Interviewer: What is the target, and where does the binder sit?

Designer: It is a PTS EIIB type-2 domain-containing protein from Bacillota. The nanobody is modelled against a patch of helices and loops, largely nonpolar with charged residues alongside. All structures and outcomes here come from computation, not experiment.

Interviewer: The target sequence is: MKEKVTILCCCGAGICTSNYLREEIEDRIKQEGLKNVKVVLCRVNDVDEAINNADLLVTTVEMKSDYPVPMIRALGIMLDDKAAKKALDEIIAEVRKIQQ

The starting nanobody, numbered sequentially rather than by an antibody scheme, is: QWQLVESGGGLVQAGGSLRLSCTASGFTKDIILMGWYRQTAGNEREWVAFILSGDFTVYADSVKGRFTISRDNAKNTVYLQMNSLKPEDTAVYYCAAVQFHRRGLKKYWGQGTPVTVSS

A model of the two together, with the target as the first chain:
Amino acid sequence: MKEKVTILCCCGAGICTSNYLREEIEDRIKQEGLKNVKVVLCRVNDVDEAINNADLLVTTVEMKSDYPVPMIRALGIMLDDKAAKKALDEIIAEVRKIQQ
Amino acid sequence: QWQLVESGGGLVQAGGSLRLSCTASGFTKDIILMGWYRQTAGNEREWVAFILSGDFTVYADSVKGRFTISRDNAKNTVYLQMNSLKPEDTAVYYCAAVQFHRRGLKKYWGQGTPVTVSS
Repeated sequence: MKEKVTILCCCGAGICTSNYLREEIEDRIKQEGLKNVKVVLCRVNDVDEAINNADLLVTTVEMKSDYPVPMIRALGIMLDDKAAKKALDEIIAEVRKIQQ
Repeated sequence: QWQLVESGGGLVQAGGSLRLSCTASGFTKDIILMGWYRQTAGNEREWVAFILSGDFTVYADSVKGRFTISRDNAKNTVYLQMNSLKPEDTAVYYCAAVQFHRRGLKKYWGQGTPVTVSS
């Protein structure tokens, strides 16, 4: 059980897209009243190094599957409201699981 | 005037293959995502596969390993190679494009191309 959760967030579509993804996740975390959650942006090429300080990987792209933390594919946040809600629901469920 | 022009749909037997294509034209801003949705009878549209500006790809679990998305930047065209087709792949396939706008993301849709997979 961890009080603090660090979400490593990466997107293959550039910096503006990564900031959009982070803002949507942060807004949903605030809406849920979750505390002690940090969202950190990362380029795809930097994930192998950055993952050691993360509790959850959120990605819009296909990644190798052997990372030591849960991985959520969140392309839906960038697609439509239904797909975004589904992806955000999955992220929130995983954060709550980690913090319990 | 922007356009998304789809082609390649049709009737195919189970186990067969089809290749869809979608050509984008008339967009004044860069497209950040381009790919495919599909809609089966009685259901909402679901995303299938997307290719991002860095040529990264993402697939829905139901098609991973069977479908391949690719891009020809010179033609501004995205392809969906659909192999090992199953009757449950029967749907209308819509090309979709996503751009950044001031108010967030804006989505654009093609007219759809029907795909029927018979037993």

That is our reference unless a trial improves on it. Is weaker binding predicted with leucine in place of Phe100 and histidine in place of Lys107, both in the CDR3 loop?

Designer: No, comparable binding is predicted, so the reference stays. Leucine keeps the target's Cys16 and Tyr20 but releases Thr17, which binder Ile32 picks up. Histidine, like lysine, hydrogen-bonds to the target's Leu79 backbone, and also reaches that of Met78.

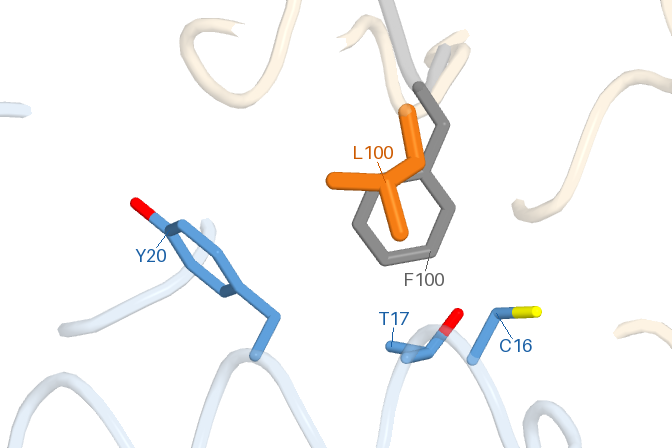
Leucine (orange) in place of Phe100 (gray), with target Cys16, Thr17 and Tyr20 (blue). Only one of the repeated predictions is pictured each time, with dashes for its possible hydrogen bonds; the discussion ignores those that don't recur across predictions.

Interviewer: What are arginine in place of Leu33, in CDR1, and isoleucine in place of Leu52, in CDR2, expected to do to binding?

Designer: Likely diminish it greatly, with no reliable complex predicted. Leu33 normally rests against target Leu75 and Met78, and binder Leu52 against target Gly12 and Ala13. A charge may suit that nonpolar surface poorly, though either substitution could be responsible.

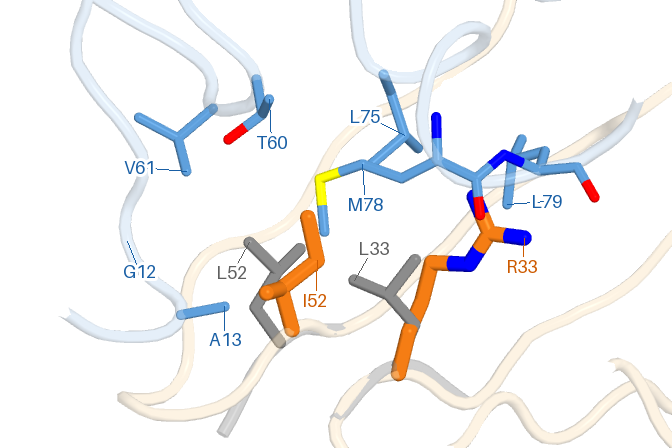
Arginine and isoleucine in place of Leu33 and Leu52, overlaid on the reference pose near target Gly12, Ala13, Leu75 and Met78.

Interviewer: Would a variant with leucine in place of Phe56, isoleucine in place of Val98 and histidine in place of Lys107 outcompete the reference?

Designer: Plausibly not; they look evenly matched in the prediction. In CDR2, Leu56 keeps target Val61 but loses Gly12 and Val44, and nearby backbone bonds to target Glu62 disappear. In CDR3, Ile98 joins His107 against target Leu79, perhaps compensating.

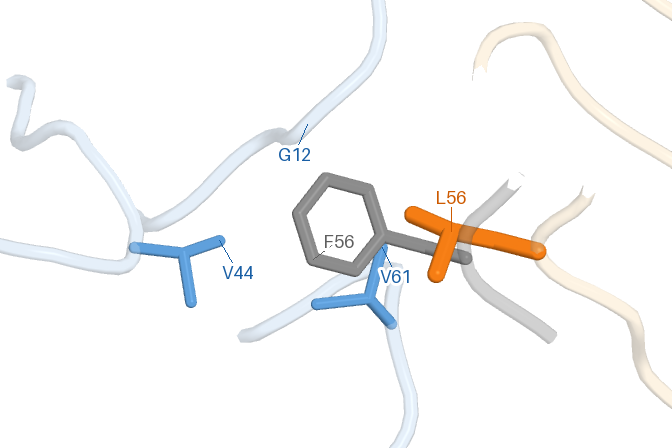
Leucine in place of Phe56, with target Gly12, Val44 and Val61.

Interviewer: With tyrosine in place of both Leu33 and Phe56, would the complex be more or less stable?

Designer: Less stable, as modelled. Tyr33 hydrogen-bonds to the target's Met78 backbone, but it and binder Phe50 lose target Leu75, while Tyr56 loses target Val44. New polar bonds may not repay the lost packing.

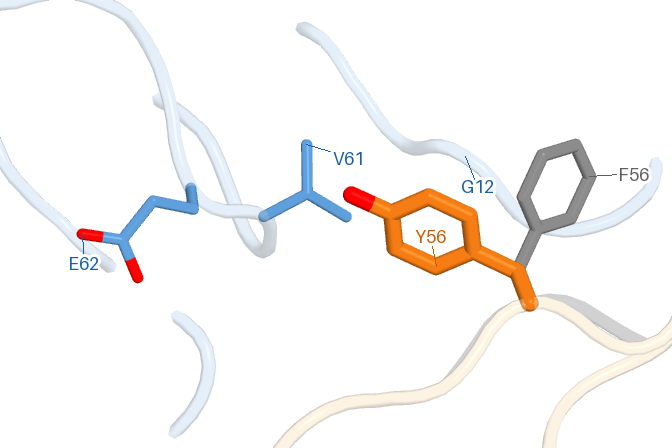
Tyrosine in place of Phe56, with the reference overlaid on the new pose near target Gly12, Val61 and Glu62.

Interviewer: Do arginine in place of Phe50 and methionine in place of Phe100 push predicted affinity up or down?

Designer: Far down, and the model cannot place the binder reliably. Phe50, in CDR2, normally covers target Leu75 and Leu79. Burying a charge against two leucines is probably costly, but methionine's share cannot be separated out.

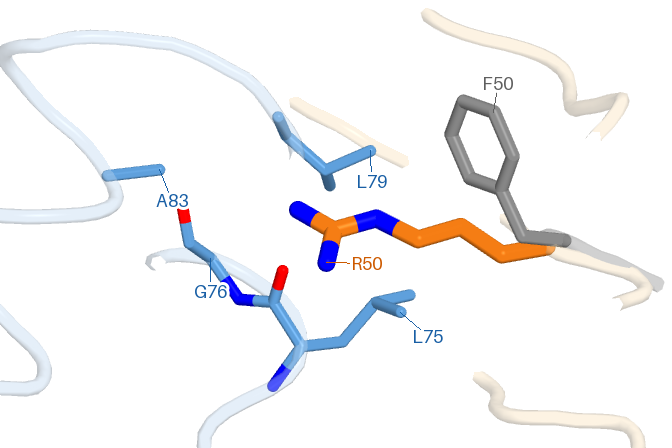
Arginine in place of Phe50, overlaid on the reference pose near target Leu75 and Leu79.

Interviewer: Is weaker binding expected with aspartate in place of Leu33 and histidine in place of Tyr59?

Designer: Yes, weaker binding is predicted. Asp33 trades nonpolar packing for a hydrogen bond to target Thr17. In CDR2, His59 lacks the bonds that tyrosine's backbone makes to target Glu62 and Arg73. Either loss could matter.

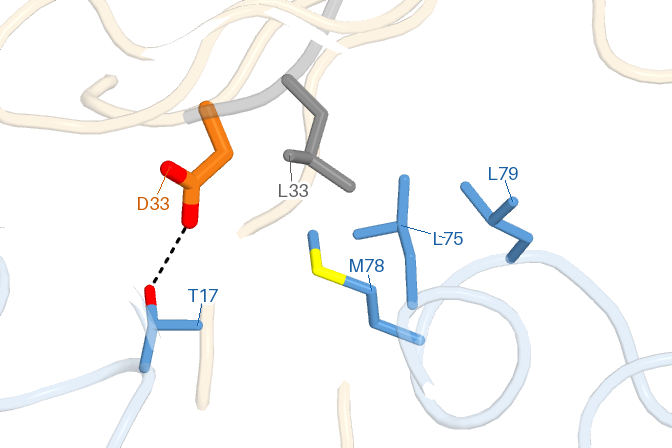
Aspartate in place of Leu33, with target Thr17, Leu75 and Met78.

Interviewer: What are phenylalanine in place of Leu33, glutamate in place of Gly104 and histidine in place of Leu105 likely to do?

Designer: Diminish predicted binding sharply, leaving no trustworthy arrangement to inspect. In the reference's CDR3, Leu105 lies against target Tyr20 and Met78, while Gly104 just grazes that tyrosine. Histidine may be too polar there, or a ring may fit poorly at position 33.

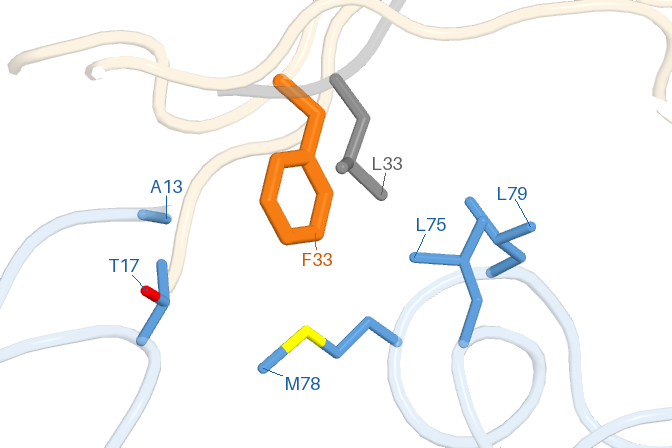
Phenylalanine in place of Leu33, with target Leu75, Met78 and Leu79.

Interviewer: Would a binder with valine in place of Leu52, glutamate in place of Gly104 and isoleucine in place of Leu105 outcompete the reference?

Designer: Plausibly not; the prediction has them level. Val52 and Ile105 preserve the nonpolar contacts, with valine adding target Val61. Glu104 finds no lasting partner. Binder Arg103 gains a salt bridge to target Glu23, without evident net benefit.

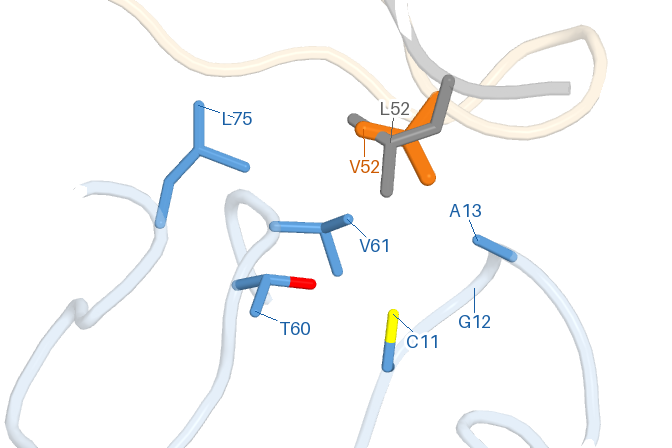
Valine in place of Leu52, with target Gly12, Ala13 and Val61.

Interviewer: With alanine in place of Val58 and asparagine in place of Leu105, is the complex more or less stable?

Designer: Less stable, by prediction, and its geometry is uncertain. Val58, in CDR2, normally touches target Leu75. Shortening it while putting a polar amide by target Tyr20 and Met78 may weaken two nonpolar contacts at once.

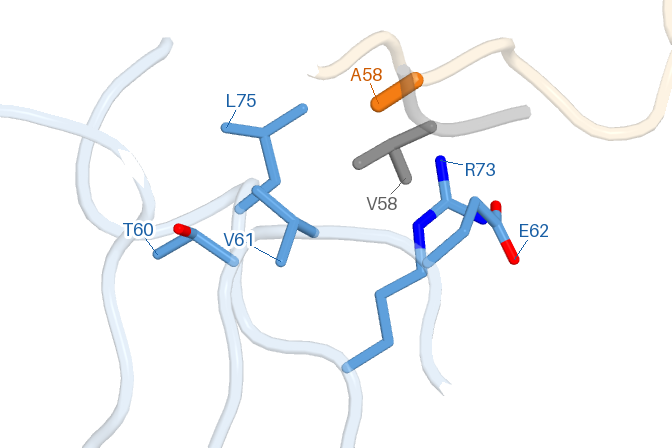
Alanine in place of Val58, with target Thr60, Val61 and Leu75.

Interviewer: Which way do phenylalanine in place of Leu52 and leucine in place of Phe100 push predicted affinity?

Designer: Up, so both enter the reference. Phe52 keeps target Gly12 and Ala13 and adds Cys11, Thr60, Val61 and Leu75. Leu100 again gives up target Thr17. The ring's broader packing is a plausible explanation, although no trial tests it alone.

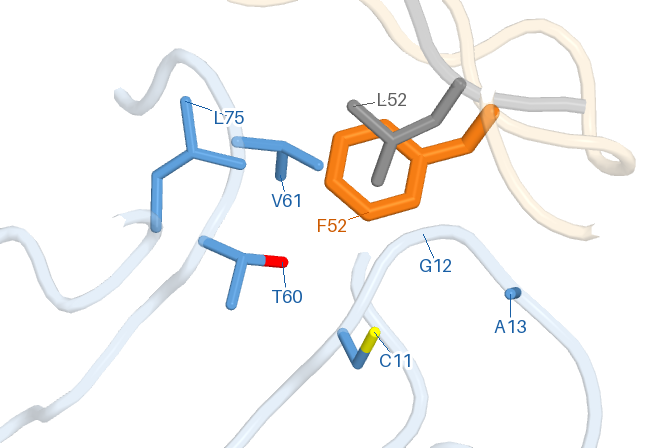
Phenylalanine in place of Leu52, with target Cys11, Gly12, Ala13, Thr60, Val61 and Leu75.

Interviewer: Against that new reference, is weaker binding expected with glutamate in place of Phe50, aspartate in place of Val58 and serine in place of Leu100?

Designer: Yes, much weaker binding is predicted, with no dependable pose. The replaced side chains cover target Leu79, Val61, Leu75 and Tyr20, among others. Two acids and a small hydroxyl probably make poor partners for those surfaces.

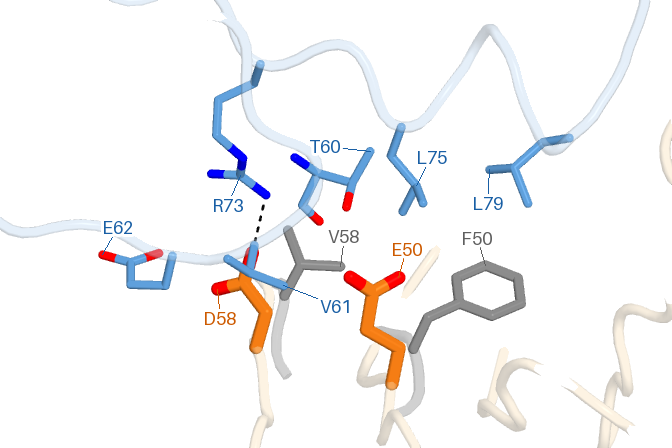
Glutamate and aspartate in place of Phe50 and Val58, with target Val61, Glu62, Leu75 and Leu79.

Interviewer: What are aspartate in place of Gly54, leucine in place of Phe56 and valine in place of Thr57, all in CDR2, likely to do?

Designer: Enhance predicted binding, and all three carry forward. Where glycine bonds to the target's Gly12 backbone, Asp54 rests against that residue and hydrogen-bonds to the backbone of target Ala13. Leu56 retains only target Val61, and Val57 preserves the backbone bond to target Glu62. Binder framework residue Tyr37 also engages target Leu79 and Asp80. The credit may be shared.

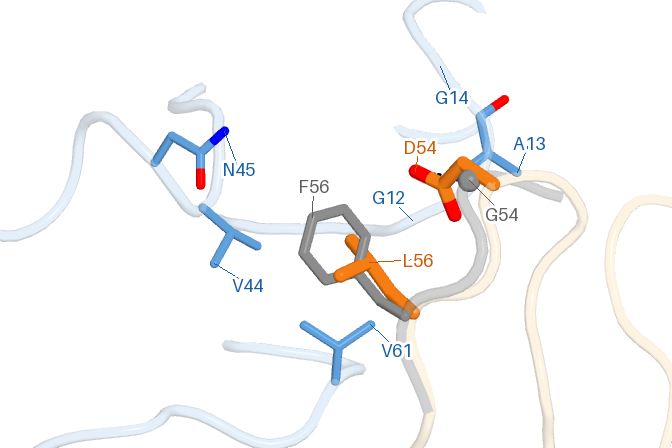
Aspartate and leucine in place of Gly54 and Phe56, with target Gly12, Ala13, Val44 and Val61.

Interviewer: Would a variant with tryptophan in place of Leu56 and phenylalanine in place of Leu100 outcompete this reference?

Designer: No, it is predicted to lose badly. The rings add target Gly12 and Thr17, but binder Phe50 loses target Leu75, binder Phe52 loses target Cys11, and binder Tyr37 swaps its bond to target Asp80 for one to Leu79. Extra bulk may shift the interface, though these contacts hardly explain so large a drop.

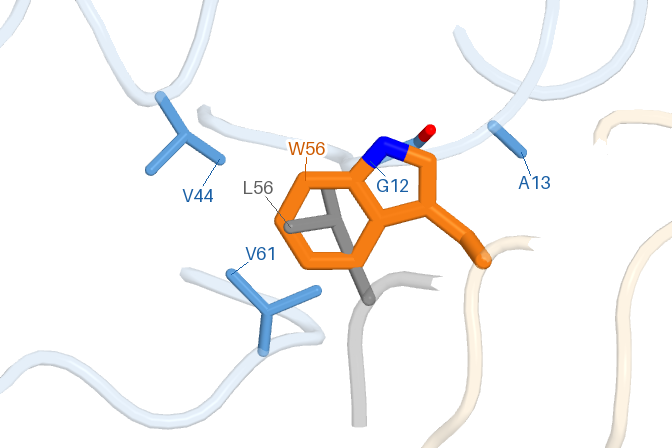
Tryptophan in place of Leu56, with target Gly12, Val44 and Val61.

Interviewer: With tryptophan in place of Leu56 and tyrosine in place of Val58, would the complex be more or less stable?

Designer: Far less stable, as computed, with no convincing placement. Val58 now sits among target Thr60, Val61, Glu62 and Leu75, where tyrosine may lack room. Tryptophan is suspect too, since both variants carrying it fare badly.

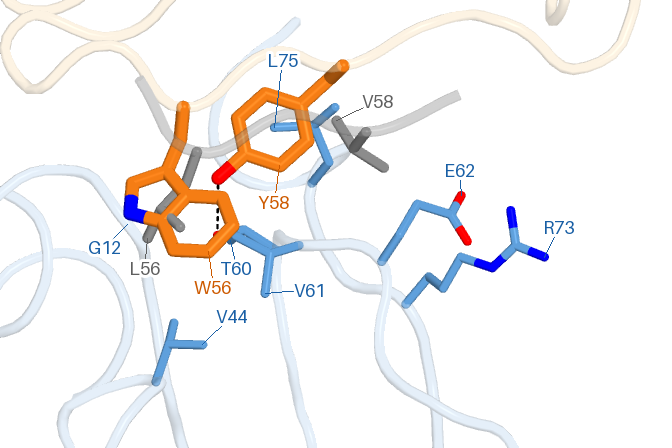
Tryptophan and tyrosine in place of Leu56 and Val58, with target Thr60, Val61, Glu62 and Leu75.

Interviewer: Do serine in place of Val58 and arginine in place of Gly104 move predicted affinity up or down?

Designer: Up, making this the reference. Ser58 packs less widely than valine but keeps target Leu75 and hydrogen-bonds to the target's Thr60 backbone, which may reward a small hydroxyl. Arg104 has no consistent partner, though a contribution cannot be excluded.

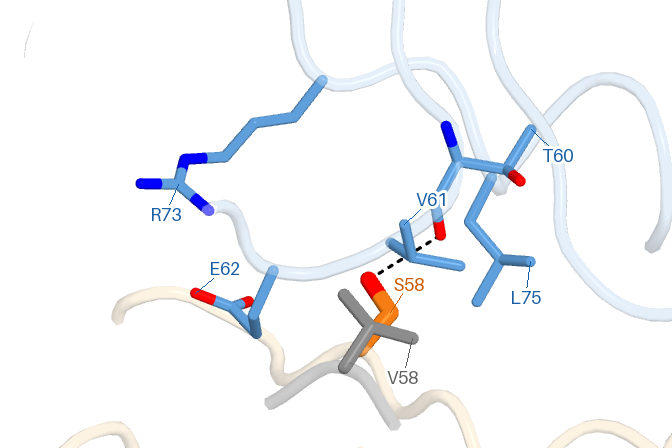
Serine in place of Val58, with target Thr60, Val61 and Leu75.

Interviewer: Is weaker binding expected with tryptophan in place of Tyr59 and glycine in place of Arg103?

Designer: No, similar binding is predicted, and the reference stands. Trp59 still leans on target Glu62, though without the backbone bond. Binder Lys64 loses its salt bridge to that glutamate as binder Asp61 gains one to target Arg73, perhaps balancing out. Position 103, in CDR3, only brushes the target either way.

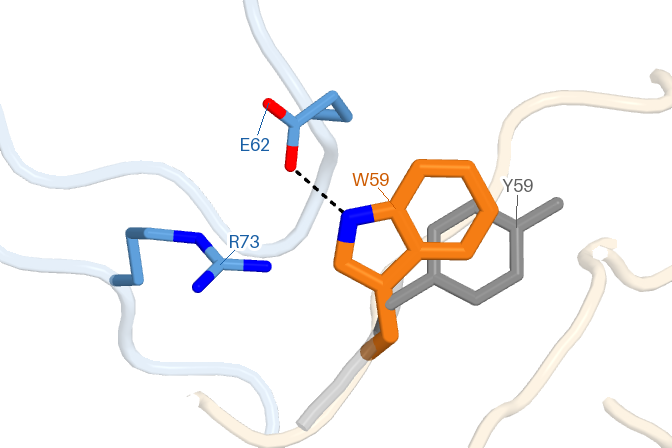
Tryptophan in place of Tyr59, with target Glu62 and Arg73.

Interviewer: What are histidine in place of Leu33, phenylalanine in place of Val57 and isoleucine in place of Leu100 likely to do?

Designer: Greatly diminish predicted binding. His33 leaves target Leu75, and Ile100 exchanges target Tyr20 for Thr17. Phe57 keeps the bond to target Glu62, but binder Phe52 loses target Cys11 and binder Asp54 its bond to target Ala13. These losses may add up.

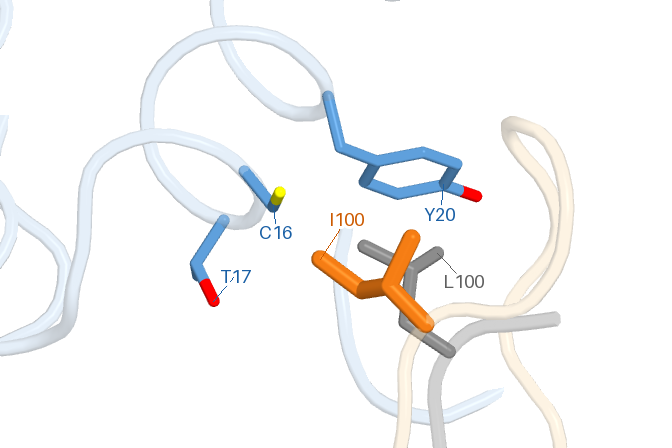
Isoleucine in place of Leu100, with target Cys16, Thr17 and Tyr20.

Interviewer: Would a variant with leucine in place of Phe52, asparagine in place of Asp54 and histidine in place of Arg103 outcompete the reference?

Designer: No, it is predicted to lose. Leu52 gives up target Cys11, Thr60 and Leu75, supporting the idea that the ring fills useful space. Asn54 bonds to the backbone of target Gly12 instead of Ala13, which could also matter, while His103 stays peripheral.

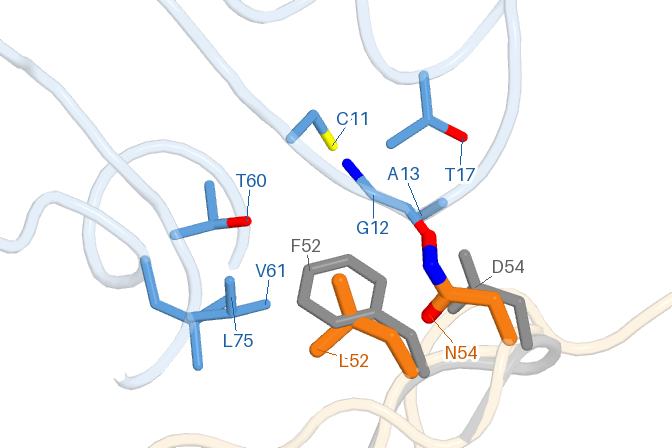
Leucine and asparagine in place of Phe52 and Asp54, with target Cys11, Gly12, Ala13, Thr60 and Leu75.

Interviewer: Which design is best overall?

Designer: The one carrying Phe52, Asp54, Leu56, Val57, Ser58, Leu100 and Arg104. It is predicted to bind far better than the start, with a confidently modelled interface. Its sequence is: QWQLVESGGGLVQAGGSLRLSCTASGFTKDIILMGWYRQTAGNEREWVAFIFSDDLVSYADSVKGRFTISRDNAKNTVYLQMNSLKPEDTAVYYCAAVQLHRRRLKKYWGQGTPVTVSS

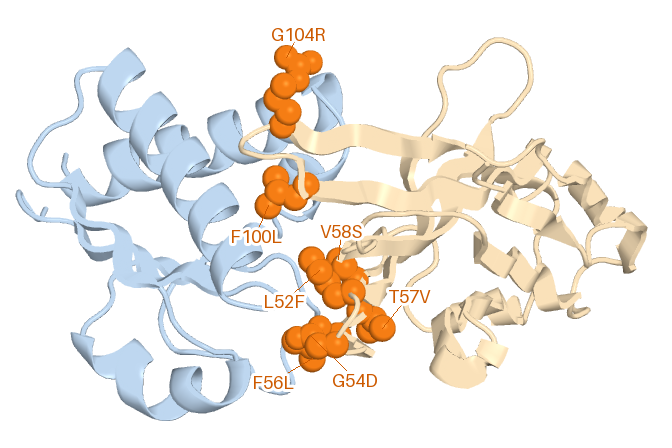
The final complex, with the target pale blue, the binder pale orange and the substituted side chains as orange spheres.

Interviewer: So what does this target want from a binder?

Designer: The predictions favor nonpolar cover for target Leu75, Met78, Leu79 and Tyr20, supplied by binder Leu33, Trp47, Phe50, Leu100 and Leu105. In CDR2 they favor phenylalanine at 52, spanning the target loops around Gly12 and Val61, with aspartate at 54 and a small serine at 58 hydrogen-bonding to target backbone. Leucine suffices at 56, and the backbones of 57 and 59 hold target Glu62. Binder positions 103 and 104 appear tolerant.

They disfavor charges or rings at binder position 33, charges at 50, tryptophan at 56, an acid or large ring at 58, and polar residues at 105. Every trial combines substitutions, so each of these preferences remains an inference.